Q: The target is methylglyoxal synthase from Pseudomonadota, with this sequence: MSHSPETPPRMTIGLVAHDGQKRAMGQWVAANATVLGHHALVATGTTARVLKEQNPTFDITGLKSGPFGGDQQLGALIAEGHLDCLIFFVDPMEPQPHDVDVKALIRLAQVHEIPAACNRATADLMITSPLFGVLRAGSFPPAEERFAVYANRKV

The starting minibinder is: SSERELYRGAILMAYMNKVGSNPEDVKELVKILKKSNDPKKLEEVREEALKFLDKHGVGDDKELRELIEKLIKAN

A: All structures and binding outcomes here are computed predictions, not laboratory measurements.

Q: Binder L12, in helix 1, only grazes target A79. Would L12Y be expected to raise or lower binding?

A: Raise it, most likely, so this design becomes the incumbent. Y12 lies against target A76, A79, E80 and L108 and hydrogen-bonds to E80. The ring probably fills space that leucine leaves empty, outweighing the polar links lost by binder E3 and E5.

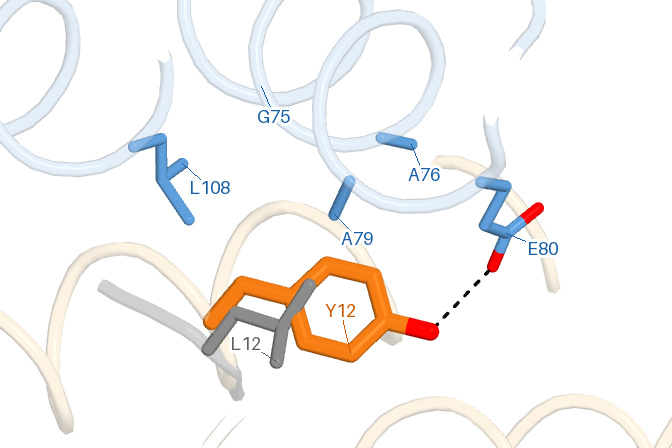
L12Y beside target A76, A79, E80 and L108, with the old side chain gray, the new one orange and target residues blue. The close-ups each come from a single predicted structure, whose polar contacts are dashed; the text follows the consensus of the predictions, so the two can differ.

Q: Binder R8 forms a salt bridge with target E80, Y12 hydrogen-bonds to it, and V30, in helix 2, meets target A79 and E80. Briefly: R8L+Y12V+V30I and binding?

A: Predicted to impair it greatly. L8 reaches target A76, V12 keeps only L108, and I30 only A79. All three let go of target E80, a likely cost even though binder R4 takes over the salt bridge.

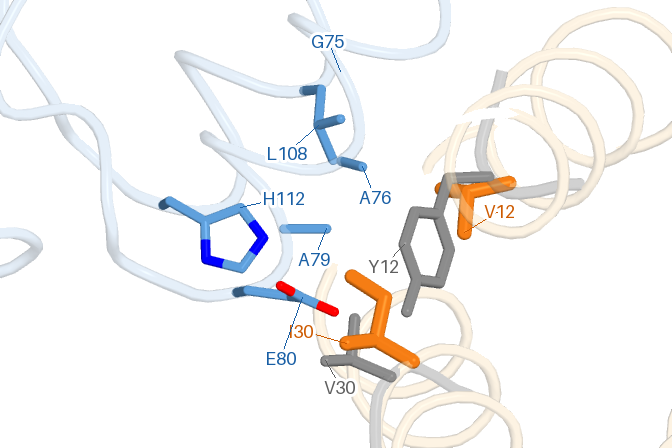
Y12V and V30I near target A76, A79, E80 and L108.

Q: Binder G9 skims target Q72 and A76, A10 rests on Q72, and V30 on A79 and E80. Would G9I+A10S+V30K help or hurt the interaction?

A: Hurt badly, by prediction, and the binder cannot be placed reliably. Isoleucine may not fit where glycine faces the target helix, but no swap is isolated.

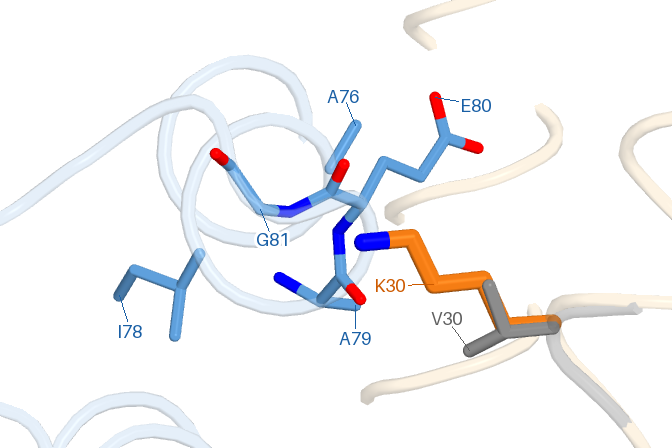
V30K laid onto the incumbent's pose, near target A76, A79 and E80.

Q: Binder L6 contacts target G69, V30 contacts A79 and E80, and binder E24 has no stable partner. Is L6V+E24F+V30S worse at binding than the incumbent?

A: No, it is predicted to be about equivalent, and the incumbent stays. V6 touches target K64, G69 and Q73, and F24 finds target A151, while S30 scarcely reaches valine's former partners. Gains and losses may cancel.

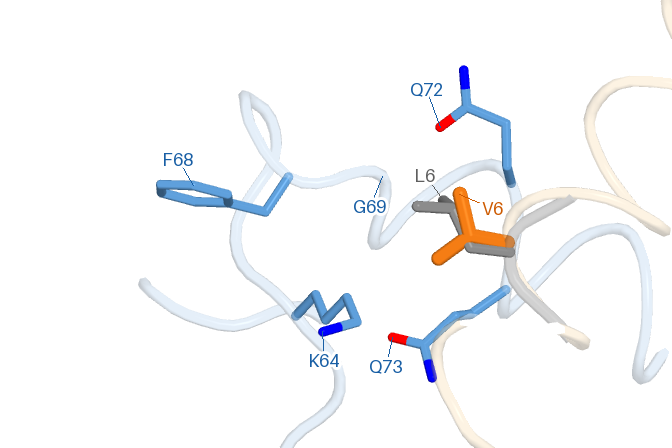
L6V near target K64, G69 and Q73, with the old binder laid onto the new pose.

Q: Binder M13 nestles among target D71, Q72, D101, A104 and L105. Binder G9 skims target Q72 and A76, and D25 holds nothing on the target. Should G9E+M13D+D25N raise or lower binding?

A: Lower it sharply, most likely, with no dependable bound arrangement. Aspartate at 13 would put negative charge near two target aspartates and remove a hydrophobic anchor. Glutamate at 9 may add crowding.

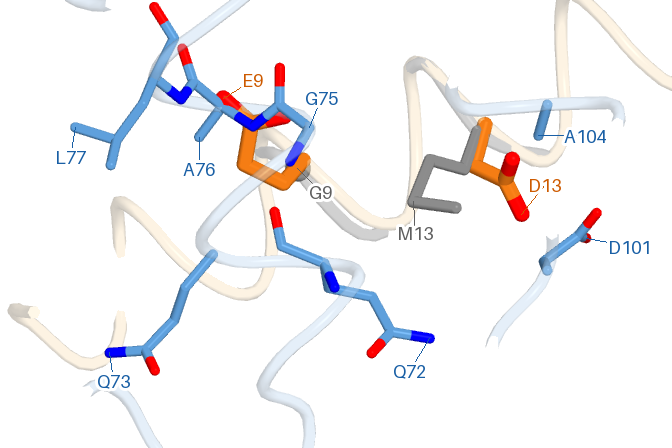
M13D and G9E laid onto the incumbent's pose, near target Q72, A76, D101 and A104.

Q: Binder M16 leans on target R107 and L108, with a backbone hydrogen bond to R107. Binder L6 meets target G69, and G9 faces Q72 and A76. What does L6Y+G9I+M16W do to binding?

A: It is expected to impair it severely. No trustworthy complex emerges. Each swap adds bulk to the contact face of helix 1, which plausibly keeps it from seating.

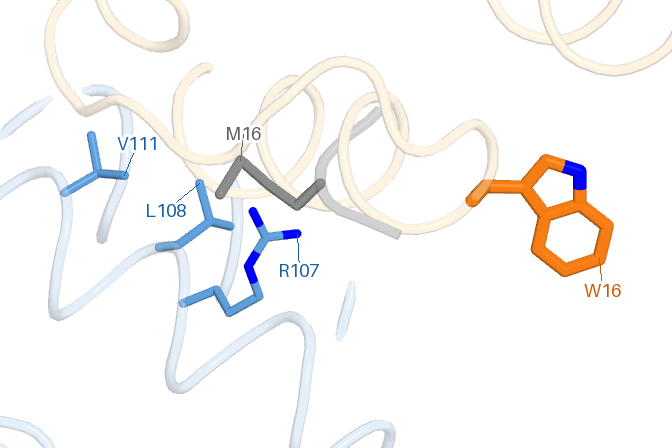
M16W laid onto the incumbent's pose, beside target R107, L108 and V111.

Q: Binder Y12 spans target A76, A79, E80 and L108. Binder N17 brushes target D101, A104 and R107, and loop residue G20 brushes R107. Would Y12M+N17K+G20N help or hurt?

A: Hurt a great deal, the prediction says. K17 gains a salt bridge to target D71 and N20 a hydrogen bond to target R107, but M12 retains only L108, and binder M13 loses target Q72 and D101. The new polar links apparently cannot replace that packing.

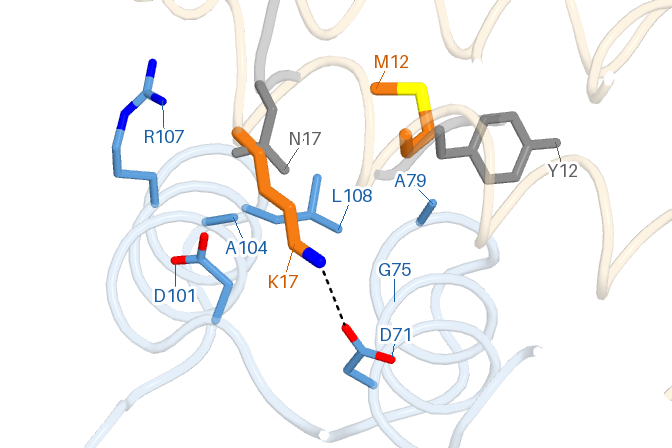
Y12M and N17K among target D71, A79, D101, A104 and L108.

Q: Binder E5 sits near the like charge of target E80. Binder G9 lightly meets target Q72 and A76, as N17 does D101, A104 and R107. Is E5W+G9Q+N17S a worse binder than the incumbent?

A: Yes, it is predicted to be far worse, and its placement is uncertain. Any relief of charge repulsion may be overwhelmed by the added bulk at 5 or 9.

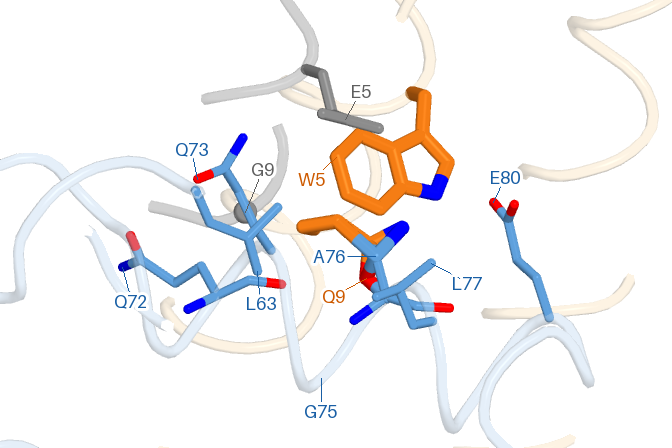
E5W and G9Q near target Q72, Q73, A76 and E80.

Q: Binder L6 touches target G69, loop residue S21 grazes target R107, and V30 meets target A79 and E80. Would L6V+S21E+V30S be expected to raise or lower binding?

A: Raise it, most likely, and all three swaps join the incumbent. V6 again contacts target K64, G69 and Q73, binder E5 hydrogen-bonds to Q73, and binder K27 reaches target V111. S30 makes only light contact and E21 none that lasts. The earlier design with L6V+V30S merely ties, and the contacts do not clearly explain the difference.

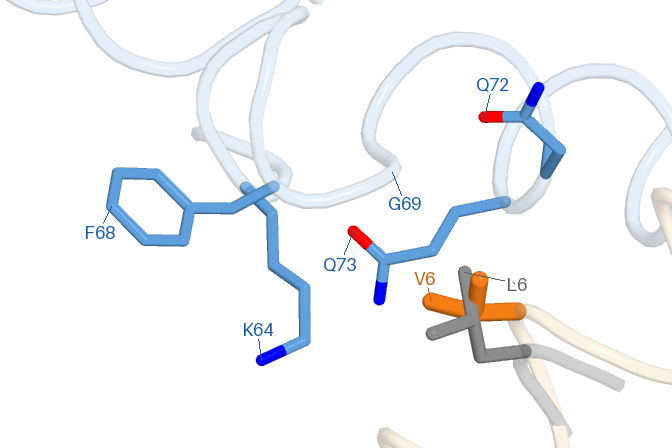
L6V beside target K64, F68, G69 and Q73.

Q: Binder N17 now hydrogen-bonds to target D101, G9 skims target Q72, G75 and A76, and binder D25 has no steady partner. Briefly: G9A+N17E+D25N and binding?

A: Computed to impair it heavily, leaving no reliable docking. Glutamate at 17 could repel target D101, and even a methyl group at 9 might be too much.

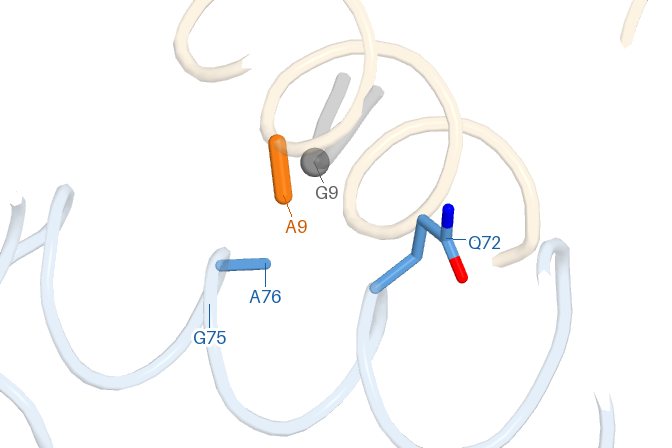
G9A opposite target Q72, G75 and A76.

Q: Binder S2 brushes target K64 and Q73, N17 bonds to target D101, and loop residue V19 brushes target R107. Would S2Y+N17H+V19Q help or hurt?

A: Hurt considerably, as modelled. Y2 lies against target K64 and Q73 and hydrogen-bonds to the G62 backbone. However, H17 only grazes target R107, and Q19 has no lasting contact. A gain at the helix tip seems not to offset losses at its other end.

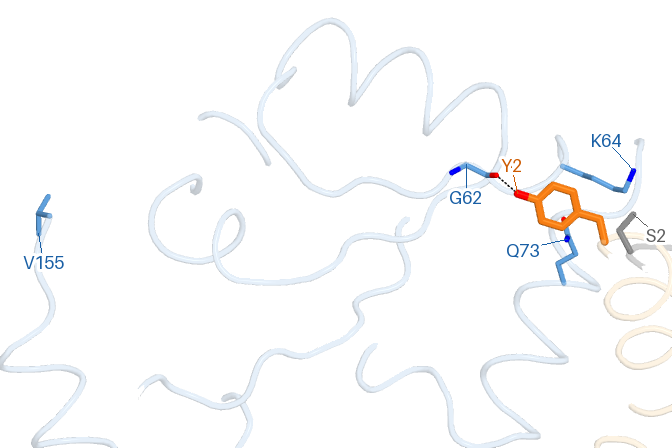
S2Y near target G62, K64 and Q73.

Q: Binder E5 hydrogen-bonds to target Q73 and Y12 to target E80, while S30 just reaches target A79 and E80. Is E5L+Y12F+S30W worse at binding than the incumbent?

A: Yes, much worse in the prediction, with no credible bound position. Phenylalanine lacks the hydroxyl that bonds to target E80, and tryptophan may crowd the same patch. Their effects cannot be separated here.

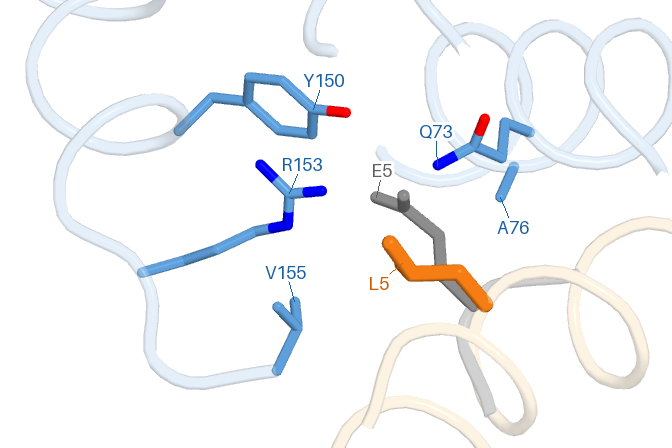
E5L laid onto the incumbent's pose, with target Q73, A76, Y150 and R153.

Q: Binder A10 grazes target Q72, N17 bonds to target D101, and N22, in the binder's loop, has no regular partner. Should A10S+N17M+N22H raise or lower binding?

A: Raise it, most likely, making this the incumbent. M17 trades the hydrogen bond for packing against target V100, K103, A104 and R107. Flexible methionine suits the small hydrophobic residues and the carbon stems of lysine and arginine. S10 and H22 gain no contacts, so M17 is a plausible contributor, though it is not isolated.

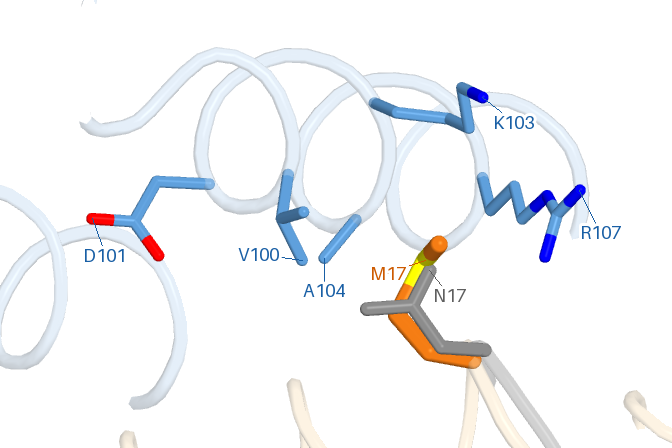
N17M among target V100, D101, K103, A104 and R107.

Q: Binder E5 bonds to target Q73, S30 now hydrogen-bonds to the backbone of target A79, and K34 rests against target E80. What does E5N+S30I+K34L do to binding?

A: It is predicted to impair it greatly, and no convincing complex forms. Helix 2 loses a hydroxyl and a positive charge beside target A79 and E80, which may matter, as may the shorter reach of asparagine at 5.

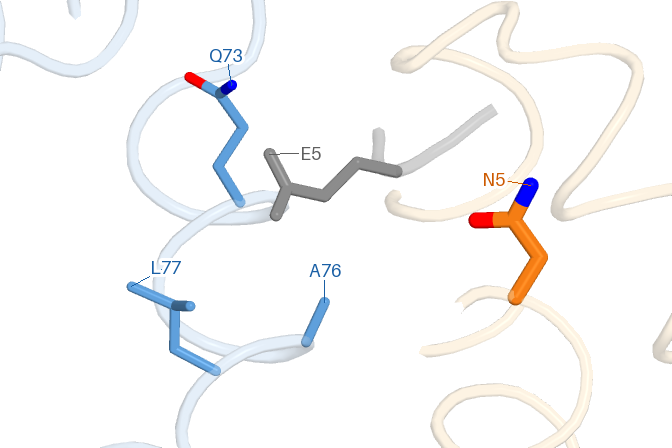
E5N laid onto the incumbent's pose, near target Q73, A76 and L77.

Q: Binder R8 pairs with target E80, S10 skims target Q72, and M13 sits among target Q72, G75, D101, A104 and L105. Would R8I+S10H+M13T help or hurt?

A: Hurt severely, by prediction, with the binder's position unresolved. Isoleucine cannot form the salt bridge, threonine probably falls short of methionine's partners, and histidine may crowd target Q72.

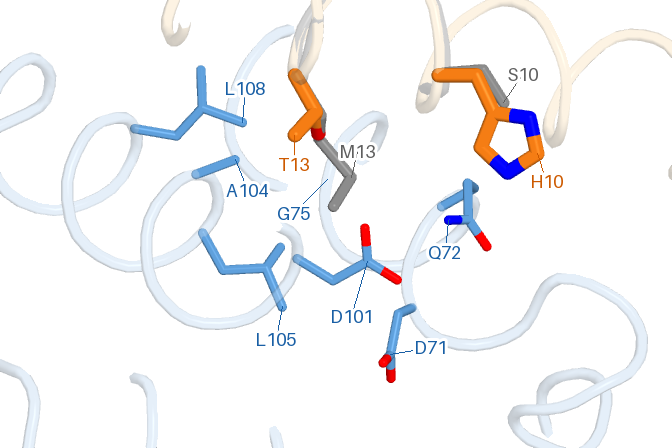
M13T and S10H laid onto the incumbent's pose, near target Q72, D101, A104 and L105.

Q: Binder E5 both touches target Q73 and hydrogen-bonds to it. Is E5L alone worse at binding than the incumbent?

A: No, it is computed to be roughly equivalent, and it is not kept. L5 lies against target Q73 and A76, and binder S2 gains a backbone hydrogen bond to Q73, perhaps compensating. This points toward Y12F or S30W in the earlier E5L+Y12F+S30W loss, though the background differs.

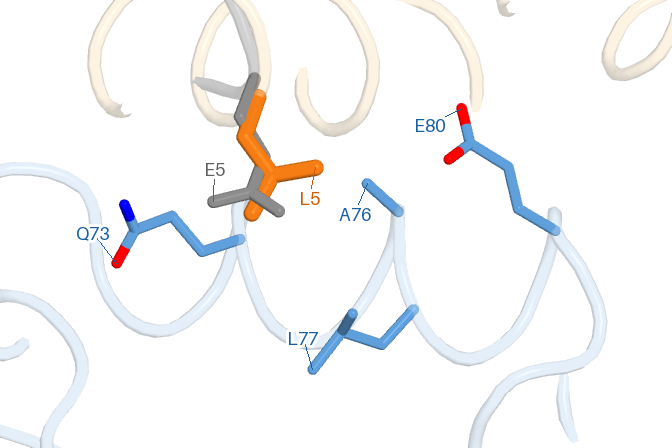
E5L beside target Q73, A76, L77 and E80.

Q: Binder G9 makes only glancing contact with target Q72, G75 and A76. Would G9A alone be expected to raise or lower binding?

A: Lower it drastically, most likely. One added methyl group leaves no reliable bound structure. The helices probably approach too closely for any side chain, which fits the large predicted loss in every design that replaces G9. A residue with little contact can still be essential.

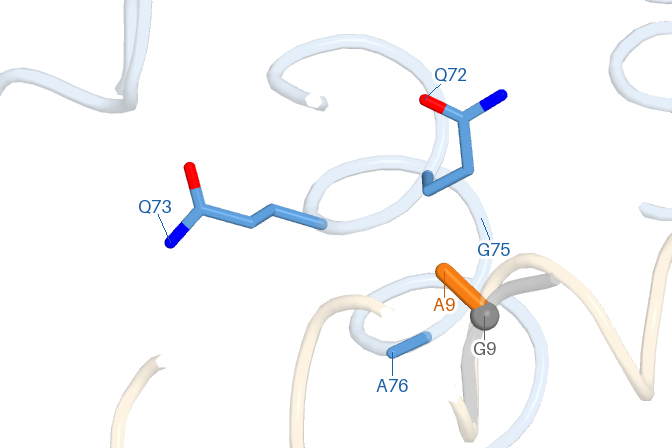
G9A laid onto the incumbent's pose, opposite target Q72, Q73, G75 and A76.

Q: Binder V26, in helix 2, rests on target L108. Briefly: V26L and binding?

A: Predicted to impair it greatly. L26 contacts target V111 instead. Binder M13 loses target G75, M16 its backbone bond to target R107, and M17 its contact with target K103. The longer side chain may nudge helix 1 out of place.

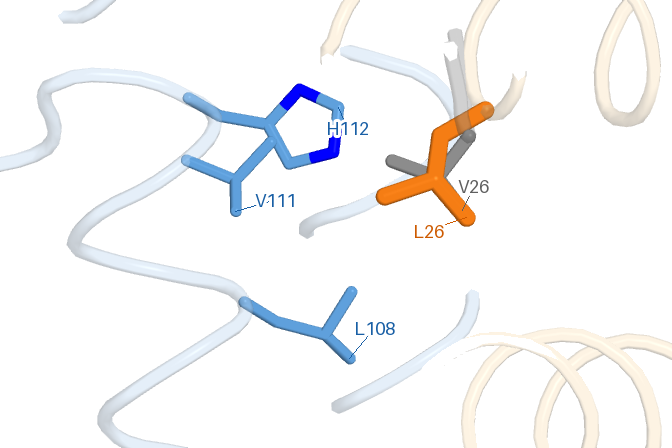
V26L near target L108, V111 and H112.

Q: Which design is best overall?

A: The one carrying L6V+A10S+L12Y+N17M+S21E+N22H+V30S. It is predicted to bind far better than the start, with a confidently modelled interface. Its sequence is: SSEREVYRGSIYMAYMMKVGEHPEDVKELSKILKKSNDPKKLEEVREEALKFLDKHGVGDDKELRELIEKLIKAN

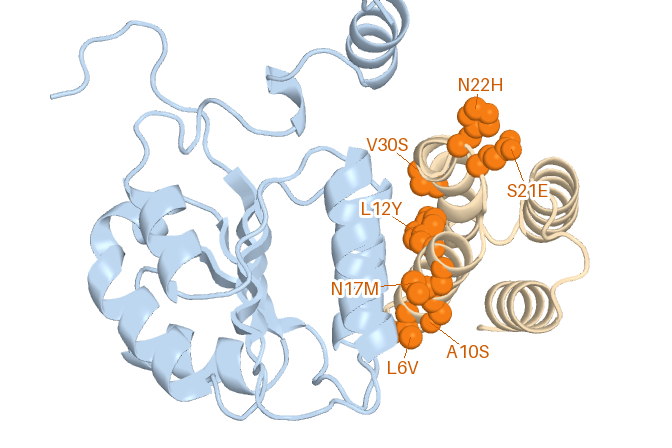
The final complex, with the target pale blue, the binder pale orange and side chains that differ from the start as orange spheres.

Q: What does this target want from a binder?

A: The predictions favor a closely seated helix 1, with glycine at 9 facing target Q72, G75 and A76. Tyrosine at 12, the only improvement isolated by a single swap, covers target A76, A79 and L108 and bonds to E80. Methionines at 13, 16 and 17 spread along the target helix from V100 to L108.

Around that core, the favored design has binder R8 and K34 beside target E80, valine at 6 and 26, and serine at 30, though most of that evidence comes from combined swaps. Position 5 accepts glutamate or leucine. The predictions most clearly disfavor a side chain at 9 and leucine at 26. Less directly, they argue against replacing Y12, shortening M13, putting bulk at 30 or bringing acidic residues near target D101.